# Minibinder design review: a Bacillaceae GNAT family N-acetyltransferase

This site on a GNAT family N-acetyltransferase from Bacillaceae mixes nonpolar side chains with charged residues and accessible backbone. A binder has to cover the greasy surface without stranding the polar groups around it. The candidate here is a helical minibinder of 66 residues.

Target: MNRQRGRKVLKTNRLNIRKMIESDKTNLLKIFSDPVAMEFYPDTKNEEETIRWINWTINNYDKFGVGLWVVESLKTGQFLGQCGIVPQKVDGEVQMEIGYTFIRQFWGNGYATEAAVACKDYGFSVLKLPRLISLIDPLNKASIKVAKRMGMTFEKSIEKWGKTIAIYAIDNK

Starting binder: KLSDSAKMLLERRFKEKDPSWAELFEKLVELVSKGKSVDEAIDEVLPDSSEEEKKEFKELYEGLFQ

Computed backbone of the complex, before any changes:
Amino acid sequence: MNRQRGRKVLKTNRLNIRKMIESDKTNLLKIFSDPVAMEFYPDTKNEEETIRWINWTINNYDKFGVGLWVVESLKTGQFLGQCGIVPQKVDGEVQMEIGYTFIRQFWGNGYATEAAVACKDYGFSVLKLPRLISLIDPLNKASIKVAKRMGMTFEKSIEKWGKTIAIYAIDNK
Amino acid sequence: KLSDSAKMLLERRFKEKDPSWAELFEKLVELVSKGKSVDEAIDEVLPDSSEEEKKEFKELYEGLFQ
Repeated sequence: MNRQRGRKVLKTNRLNIRKMIESDKTNLLKIFSDPVAMEFYPDTKNEEETIRWINWTINNYDKFGVGLWVVESLKTGQFLGQCGIVPQKVDGEVQMEIGYTFIRQFWGNGYATEAAVACKDYGFSVLKLPRLISLIDPLNKASIKVAKRMGMTFEKSIEKWGKTIAIYAIDNK
Repeated sequence: KLSDSAKMLLERRFKEKDPSWAELFEKLVELVSKGKSVDEAIDEVLPDSSEEEKKEFKELYEGLFQ
């Protein structure tokens, strides 16, 4: 079966990590339209909002050479979620964040940690970035565990998106 | 402001166009933070550039800060 797919960026033991393309909208909606997966975000996203997310992500590839990438099972090709390196404004400064969100069906398998560690190692070892952060709702314990497993530590809280957000950070030694 | 990580990624992006563009974009960000409009700041840092190049800076700024 021949299908268009975005270009490969990274591979891990279980995961293929590739650039996002427009046809990923259907799978991204499995995350964005799920109120449980979106519990710590202001609202779910409809189809139009998901298309804008994809366009923003593709534009980041052009501007920075990075962005959110699609995470797939290496074995089956199943879409699992998204993970990558994205710009975020923190107290008026644009910093680079590792972000990760996964389809609820696939939670509890260590995929977010595996993808996030791979993206961190890419940013530090290949791109030589001096620092990466994650912006996390302080009540989102699962996402905080992923950040800690990447080696991030709590730095501060900020007000963003109408709520208190915790900044977790790690410096490239 | 741009973090060091953001600066490094922008420098890689700009290297084939003009090596000074990353520094000019950082100056654009500073001018706007001090009260200039985006368009005024673009005209100041890119006085001799084409309208296409000015639009590229404006779109980059708006994508990061808006």

All complexes are computed models, and all binding outcomes are predictions, not measurements.

Initially, the binder's N-terminal loop hydrogen-bonds to the backbone of target Gly92 and Val94. Its first helix runs across target Phe64, Met96 and Leu129, while its fourth meets target Lys63, Phe64 and Val94. Each round applies replacements to the template, meaning the best design so far.

## Round 1: Ala6Met, Leu10Lys and Phe65Met

Predicted binding after these replacements is sharply reduced, and the template stays. In the template, binder Ala6 rests on target Met96 and Leu10 on target Phe64, while Phe65 lies against target Val94 and hydrogen-bonds through its backbone to target Lys89. The variant cannot be placed reliably. Crowding at position 6, charge beside an aromatic ring or loss of the Phe65 ring could each contribute.

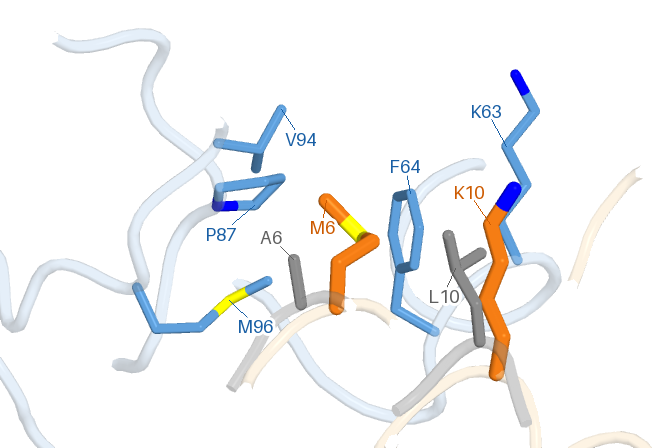
Ala6Met and Leu10Lys near target Phe64, Val94 and Met96, with old side chains gray, new ones orange and target residues blue. Dashes in these pictures mark polar contacts in a single prediction; only those that persist from model to model count as bonds in the text.

## Round 2: Leu2Ile, Leu10Pro and Arg13Glu

The predicted effect on binding is strongly unfavorable, with no dependable binding mode. Binder Leu2 normally touches target Val94, and Arg13 forms a salt bridge with target Asp62. Glutamate would turn that attraction into repulsion, and proline at position 10 probably disrupts the first helix, but neither is tested alone.

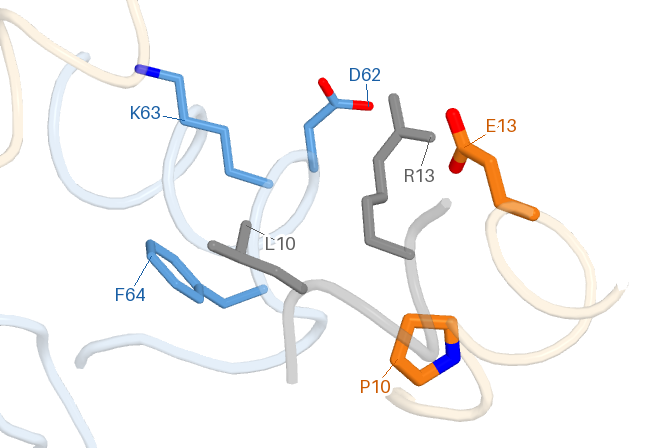
Arg13Glu and Leu10Pro, overlaid on the template's pose, with target Asp62, Lys63 and Phe64.

## Round 3: Phe25Tyr

Phe25Tyr is predicted to weaken binding. Binder Phe25, in the second helix, makes no lasting target contact, yet the variant's placement becomes uncertain. The contacts offer no explanation, though the added hydroxyl may disturb the binder's own packing.

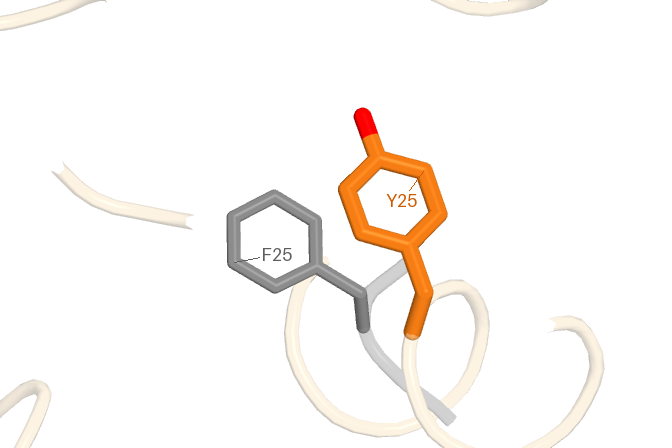
Phe25Tyr, overlaid on the template's pose, with no target residue close enough to draw.

## Round 4: Met8Ala, Lys54Arg and Gly63Ala

Predicted affinity stands above that of the template, and all three replacements carry forward. In the fourth helix, binder Gly63 only grazes target Lys63, whereas Ala63 settles against target Phe64. Binder Glu59 also gains a salt bridge to target Lys63. Position 54 stays out of contact.

Some packing is given up. Binder Ala8 hardly reaches target Lys128, Leu129 and Pro130, which Met8 covered, and binder Ser5, Ala6 and Arg13 slip from target Leu129, Met96 and Asp62, respectively. Alanine at 63 plausibly helps by steadying the helix and adding nonpolar surface, but the gain belongs to the set.

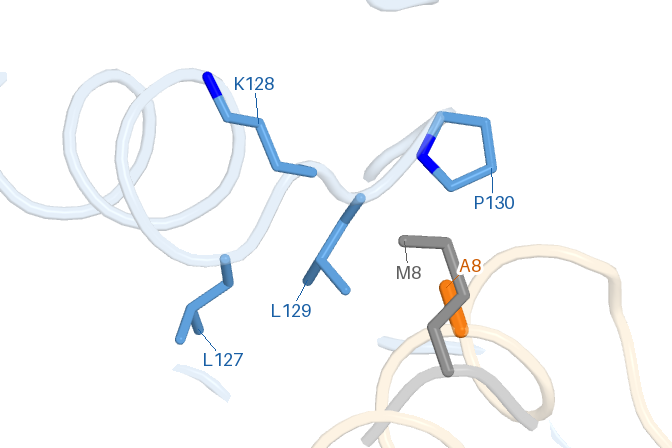
Met8Ala beside target Leu127, Lys128, Leu129 and Pro130.

## Round 5: Leu10Val

Predicted binding after Leu10Val is essentially unchanged, so it is not adopted. Binder Leu10 by now only brushes target Phe64, and the shorter valine loses touch. Binder Ala63 gains packing on target Lys63 while packing on target Val66, Pro87 and Pro130 drops away. Position 10 appears to contribute little directly.

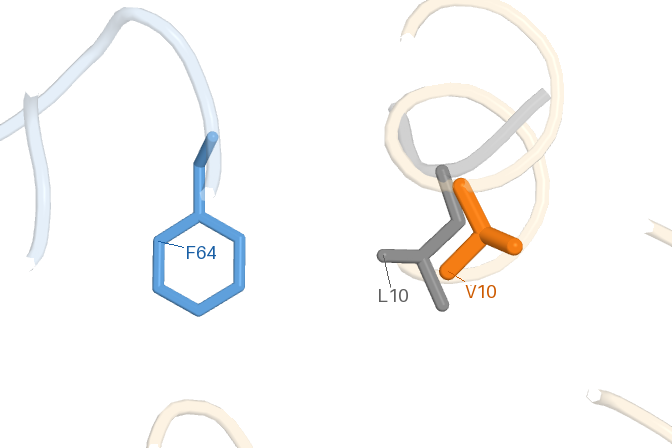
Leu10Val near target Phe64.

## Round 6: Arg13Ser, Leu60Ser and Phe65Tyr

The modeled effect on binding is heavily unfavorable, and no convincing complex forms. In this template, binder Arg13 hydrogen-bonds to the backbone of target Asp62 and shares target Phe64 with binder Leu60. Serines would lose that reach and cover, while tyrosine adds a hydroxyl to the ring that meets target Val94. Their separate costs are unknown.

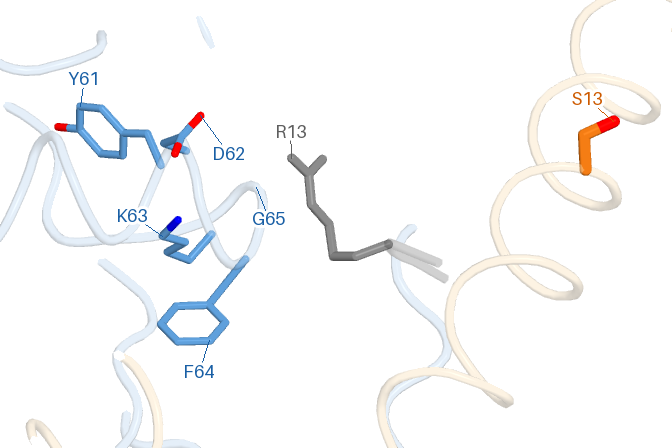
Arg13Ser, overlaid on the template's pose, with target residues Tyr61 through Gly65.

## Round 7: Leu9Glu, Leu10Met and Phe65Leu

These replacements are predicted to weaken binding severely, leaving the binder without a settled position. Binder Leu9 sits against target Val66, Met96 and Leu129, a nonpolar patch where a carboxylate would be costly to bury. That is a likely cause, although the changes at peripheral Leu10 and at Phe65, beside target Val94, may add to it.

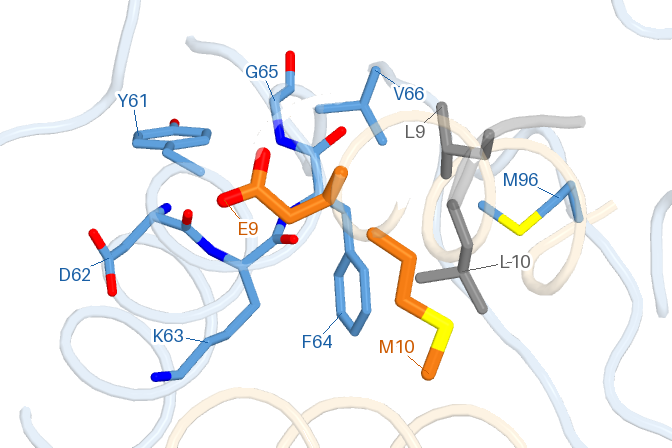
Leu9Glu and Leu10Met, overlaid on the template's pose, near target Phe64, Val66 and Met96.

## Round 8: Asp18Asn

Predicted affinity stands about level with that of the template, which is retained. Binder position 18 lies in a loop, and neither residue engages the target. Removing this charge alone seems to matter little.

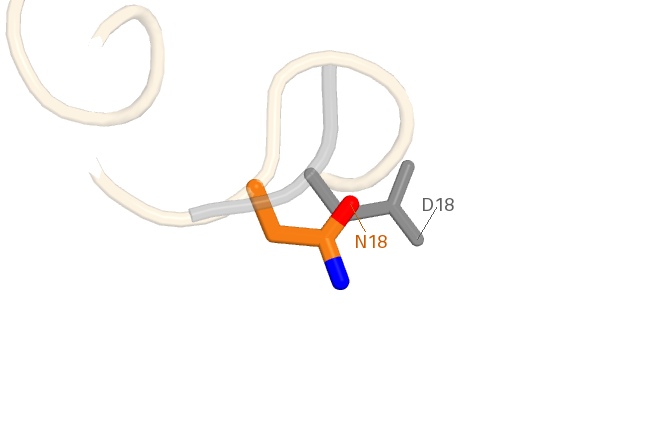
Asp18Asn, with no target residue within drawing range.

## Round 9: Lys1Pro, Asp4Asn and Arg12Leu

Computed binding after these replacements is much the same, and none is kept. Binder Pro1 preserves packing on target Glu93 and the backbone hydrogen bond to Val94, but loses the one to Gly92. Asn4, like Asp4, skims target Pro130. Binder Leu12 cannot make arginine's hydrogen bond to the backbone of target Val126, yet still leans on Leu127, suggesting that nonpolar contact may suffice there.

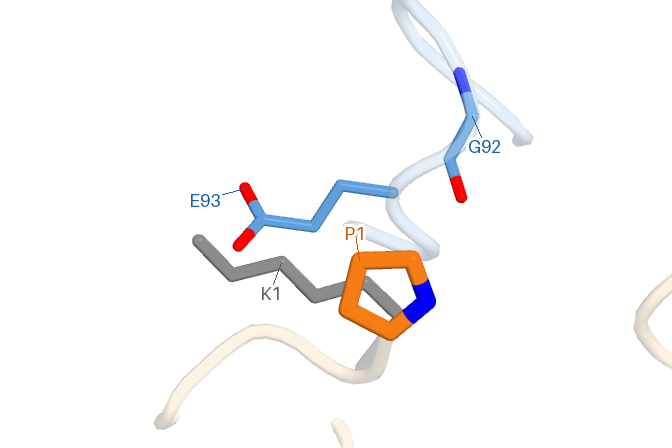
Lys1Pro beside target Gly92 and Glu93.

## Round 10: Ser3Thr, Asp4Glu and Ala63Glu

The predicted effect on binding is strongly unfavorable, and the binding mode is unresolved. Binder Ser3 fits against target Glu93 and Gln95 and hydrogen-bonds to the Val94 backbone, where branched threonine may be cramped. Glu63 would put charge where binder Ala63 meets target Phe64. Either seems a likelier cause than lengthening binder Asp4, which scarcely reaches target Pro130.

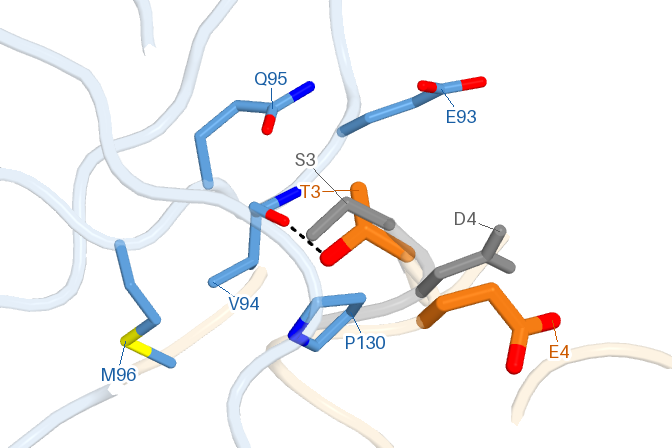
Ser3Thr and Asp4Glu with target Glu93, Val94, Gln95, Met96 and Pro130.

## Round 11: Ser3Ala, Arg13Lys and Leu60Ala

These replacements leave predicted binding roughly unchanged, and the template stands. Binder Lys13 keeps the hydrogen bond to the target Asp62 backbone, but Ala3 and Ala60 leave the interface, and binder Lys1 and Leu2 lose their hold on target Val94. Apparently compensating, binder Leu64 pairs its backbone with that of target Val94, Phe65 meets target Glu93, and Ser5 regains target Leu129. The target strand can evidently be engaged from either end of the binder.

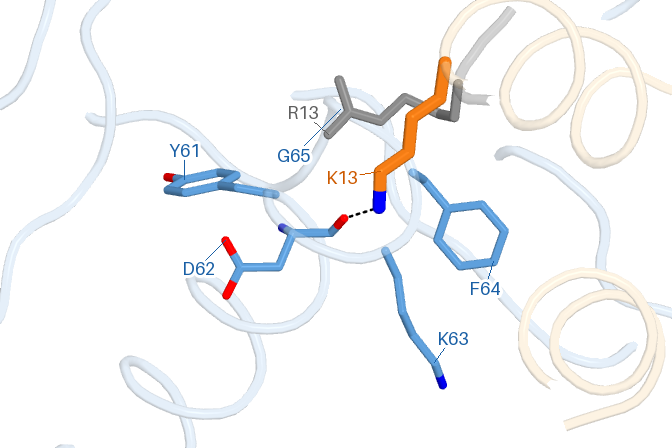
Arg13Lys beside target Asp62, Lys63, Phe64 and Gly65.

## Round 12: Ser3Thr, Ala6Asp and Arg12Ser

Predicted affinity falls far below that of the template, with no credible docking arrangement. Aspartate introduces charge where binder Ala6 now touches target Val94, and Ser12 is probably too short to cover target Leu127 as arginine does. Threonine at binder position 3 again accompanies a large predicted loss, though it is not isolated.

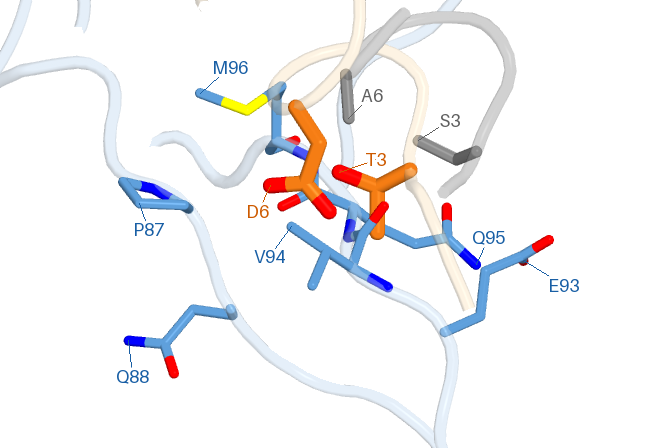
Ser3Thr and Ala6Asp, overlaid on the template's pose, near target Glu93, Val94, Gln95 and Met96.

## Round 13: Leu10Val, Asp18Asn and Glu30Asp

Predicted binding after these replacements is improved, and all three enter the template. None of the new side chains holds a target contact. Binder Ala63 adds packing on target Lys63, while Ser5, Leu64 and Phe65 lose contact with target Pro130, Pro87 and Lys89, respectively. These shifts do not explain the gain. Leu10Val and Asp18Asn are each neutral alone, so it may come from Glu30Asp, in the second helix, or from the combination.

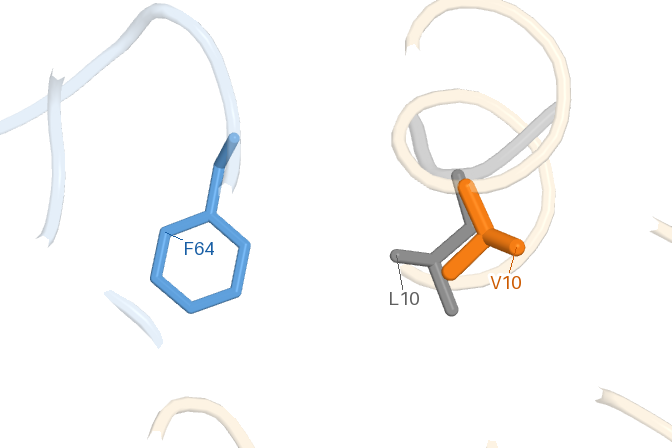
Leu10Val shown with target Phe64.

## Round 14: Glu26Lys

The predicted effect of Glu26Lys on binding is unfavorable, and it is dropped. Neither side chain at this second-helix position contacts the target. The charge reversal may upset the binder's own electrostatics, but the interface gives no evidence of a cause.

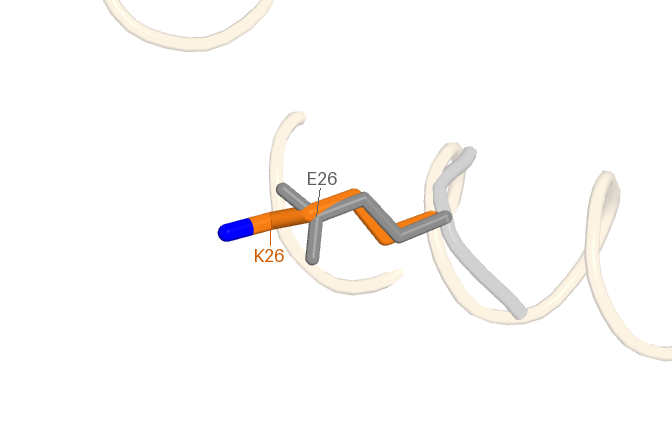
Glu26Lys, with no target residue near enough to show.

## Round 15: Trp21Phe

Trp21Phe is predicted to weaken binding greatly, so tryptophan stays. Both residues remain clear of the target. One possibility is that the larger indole supports the fold that positions the binding helices.

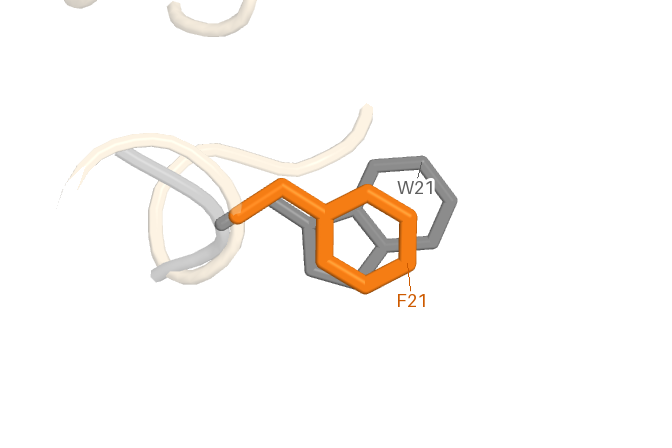
Trp21Phe, with no target residue close enough to appear.

## Round 16: Ala8Met

Predicted affinity stands above that of the template, and the replacement is kept. Binder Ala8 only glances off target Leu129 and Pro130, whereas methionine lies against Lys128 and Leu129. Its long, flexible, nonpolar side chain probably covers this loop better. This single change suggests that round 4 gains despite Met8Ala.

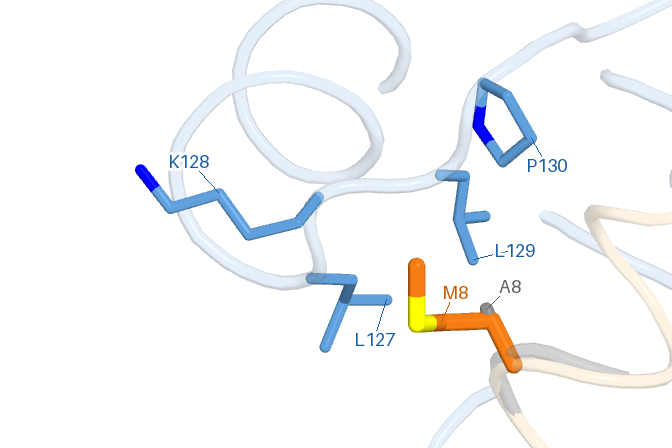
Ala8Met against the target stretch from Leu127 to Pro130.

## The resulting design

The round 16 design is the best overall, with a confidently modeled interface and predicted binding far better than at the start. It carries Leu10Val, Asp18Asn, Glu30Asp, Lys54Arg and Gly63Ala, with Met8 restored.

Final binder: KLSDSAKMLVERRFKEKNPSWAELFEKLVDLVSKGKSVDEAIDEVLPDSSEEERKEFKELYEALFQ

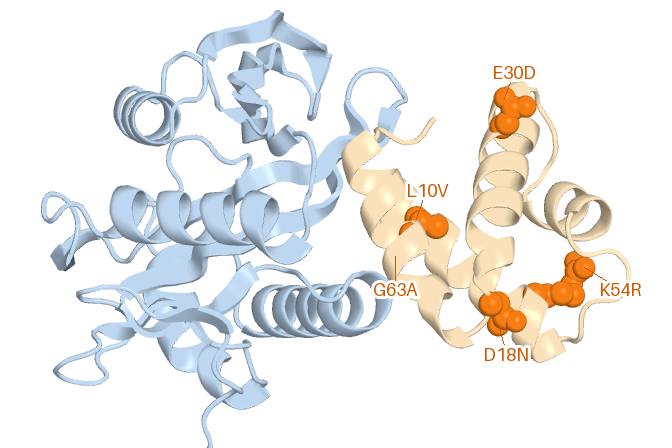
The final complex, with the target pale blue, the binder pale orange and side chains that differ from the start as orange spheres.

## What the target wants from a binder

The predictions favor nonpolar cover at the center of the site. Binder Leu9 covers target Met96 and Leu129, and Met8, the best-supported choice, extends that cover to Lys128. Small Ala6, along with Leu2, Leu64 and Phe65, meets target Val94, while Leu60, Ala63 and Leu64 gather around target Phe64. Binder position 12 appears to need enough length to reach target Leu127, as arginine or leucine provides.

Around the rim, the models favor backbone pairing with target Val94, a small residue at binder position 3, arginine or lysine at 13 to reach the target Asp62 backbone, and Glu59 opposite target Lys63.

They argue against acidic residues at binder positions 6, 9, 13 and 63, threonine at 3, proline in the first helix and replacing Phe65, although all these warnings come from combined replacements. Single replacements support keeping binder Trp21, Phe25 and Glu26, which matter to predicted binding without touching the target.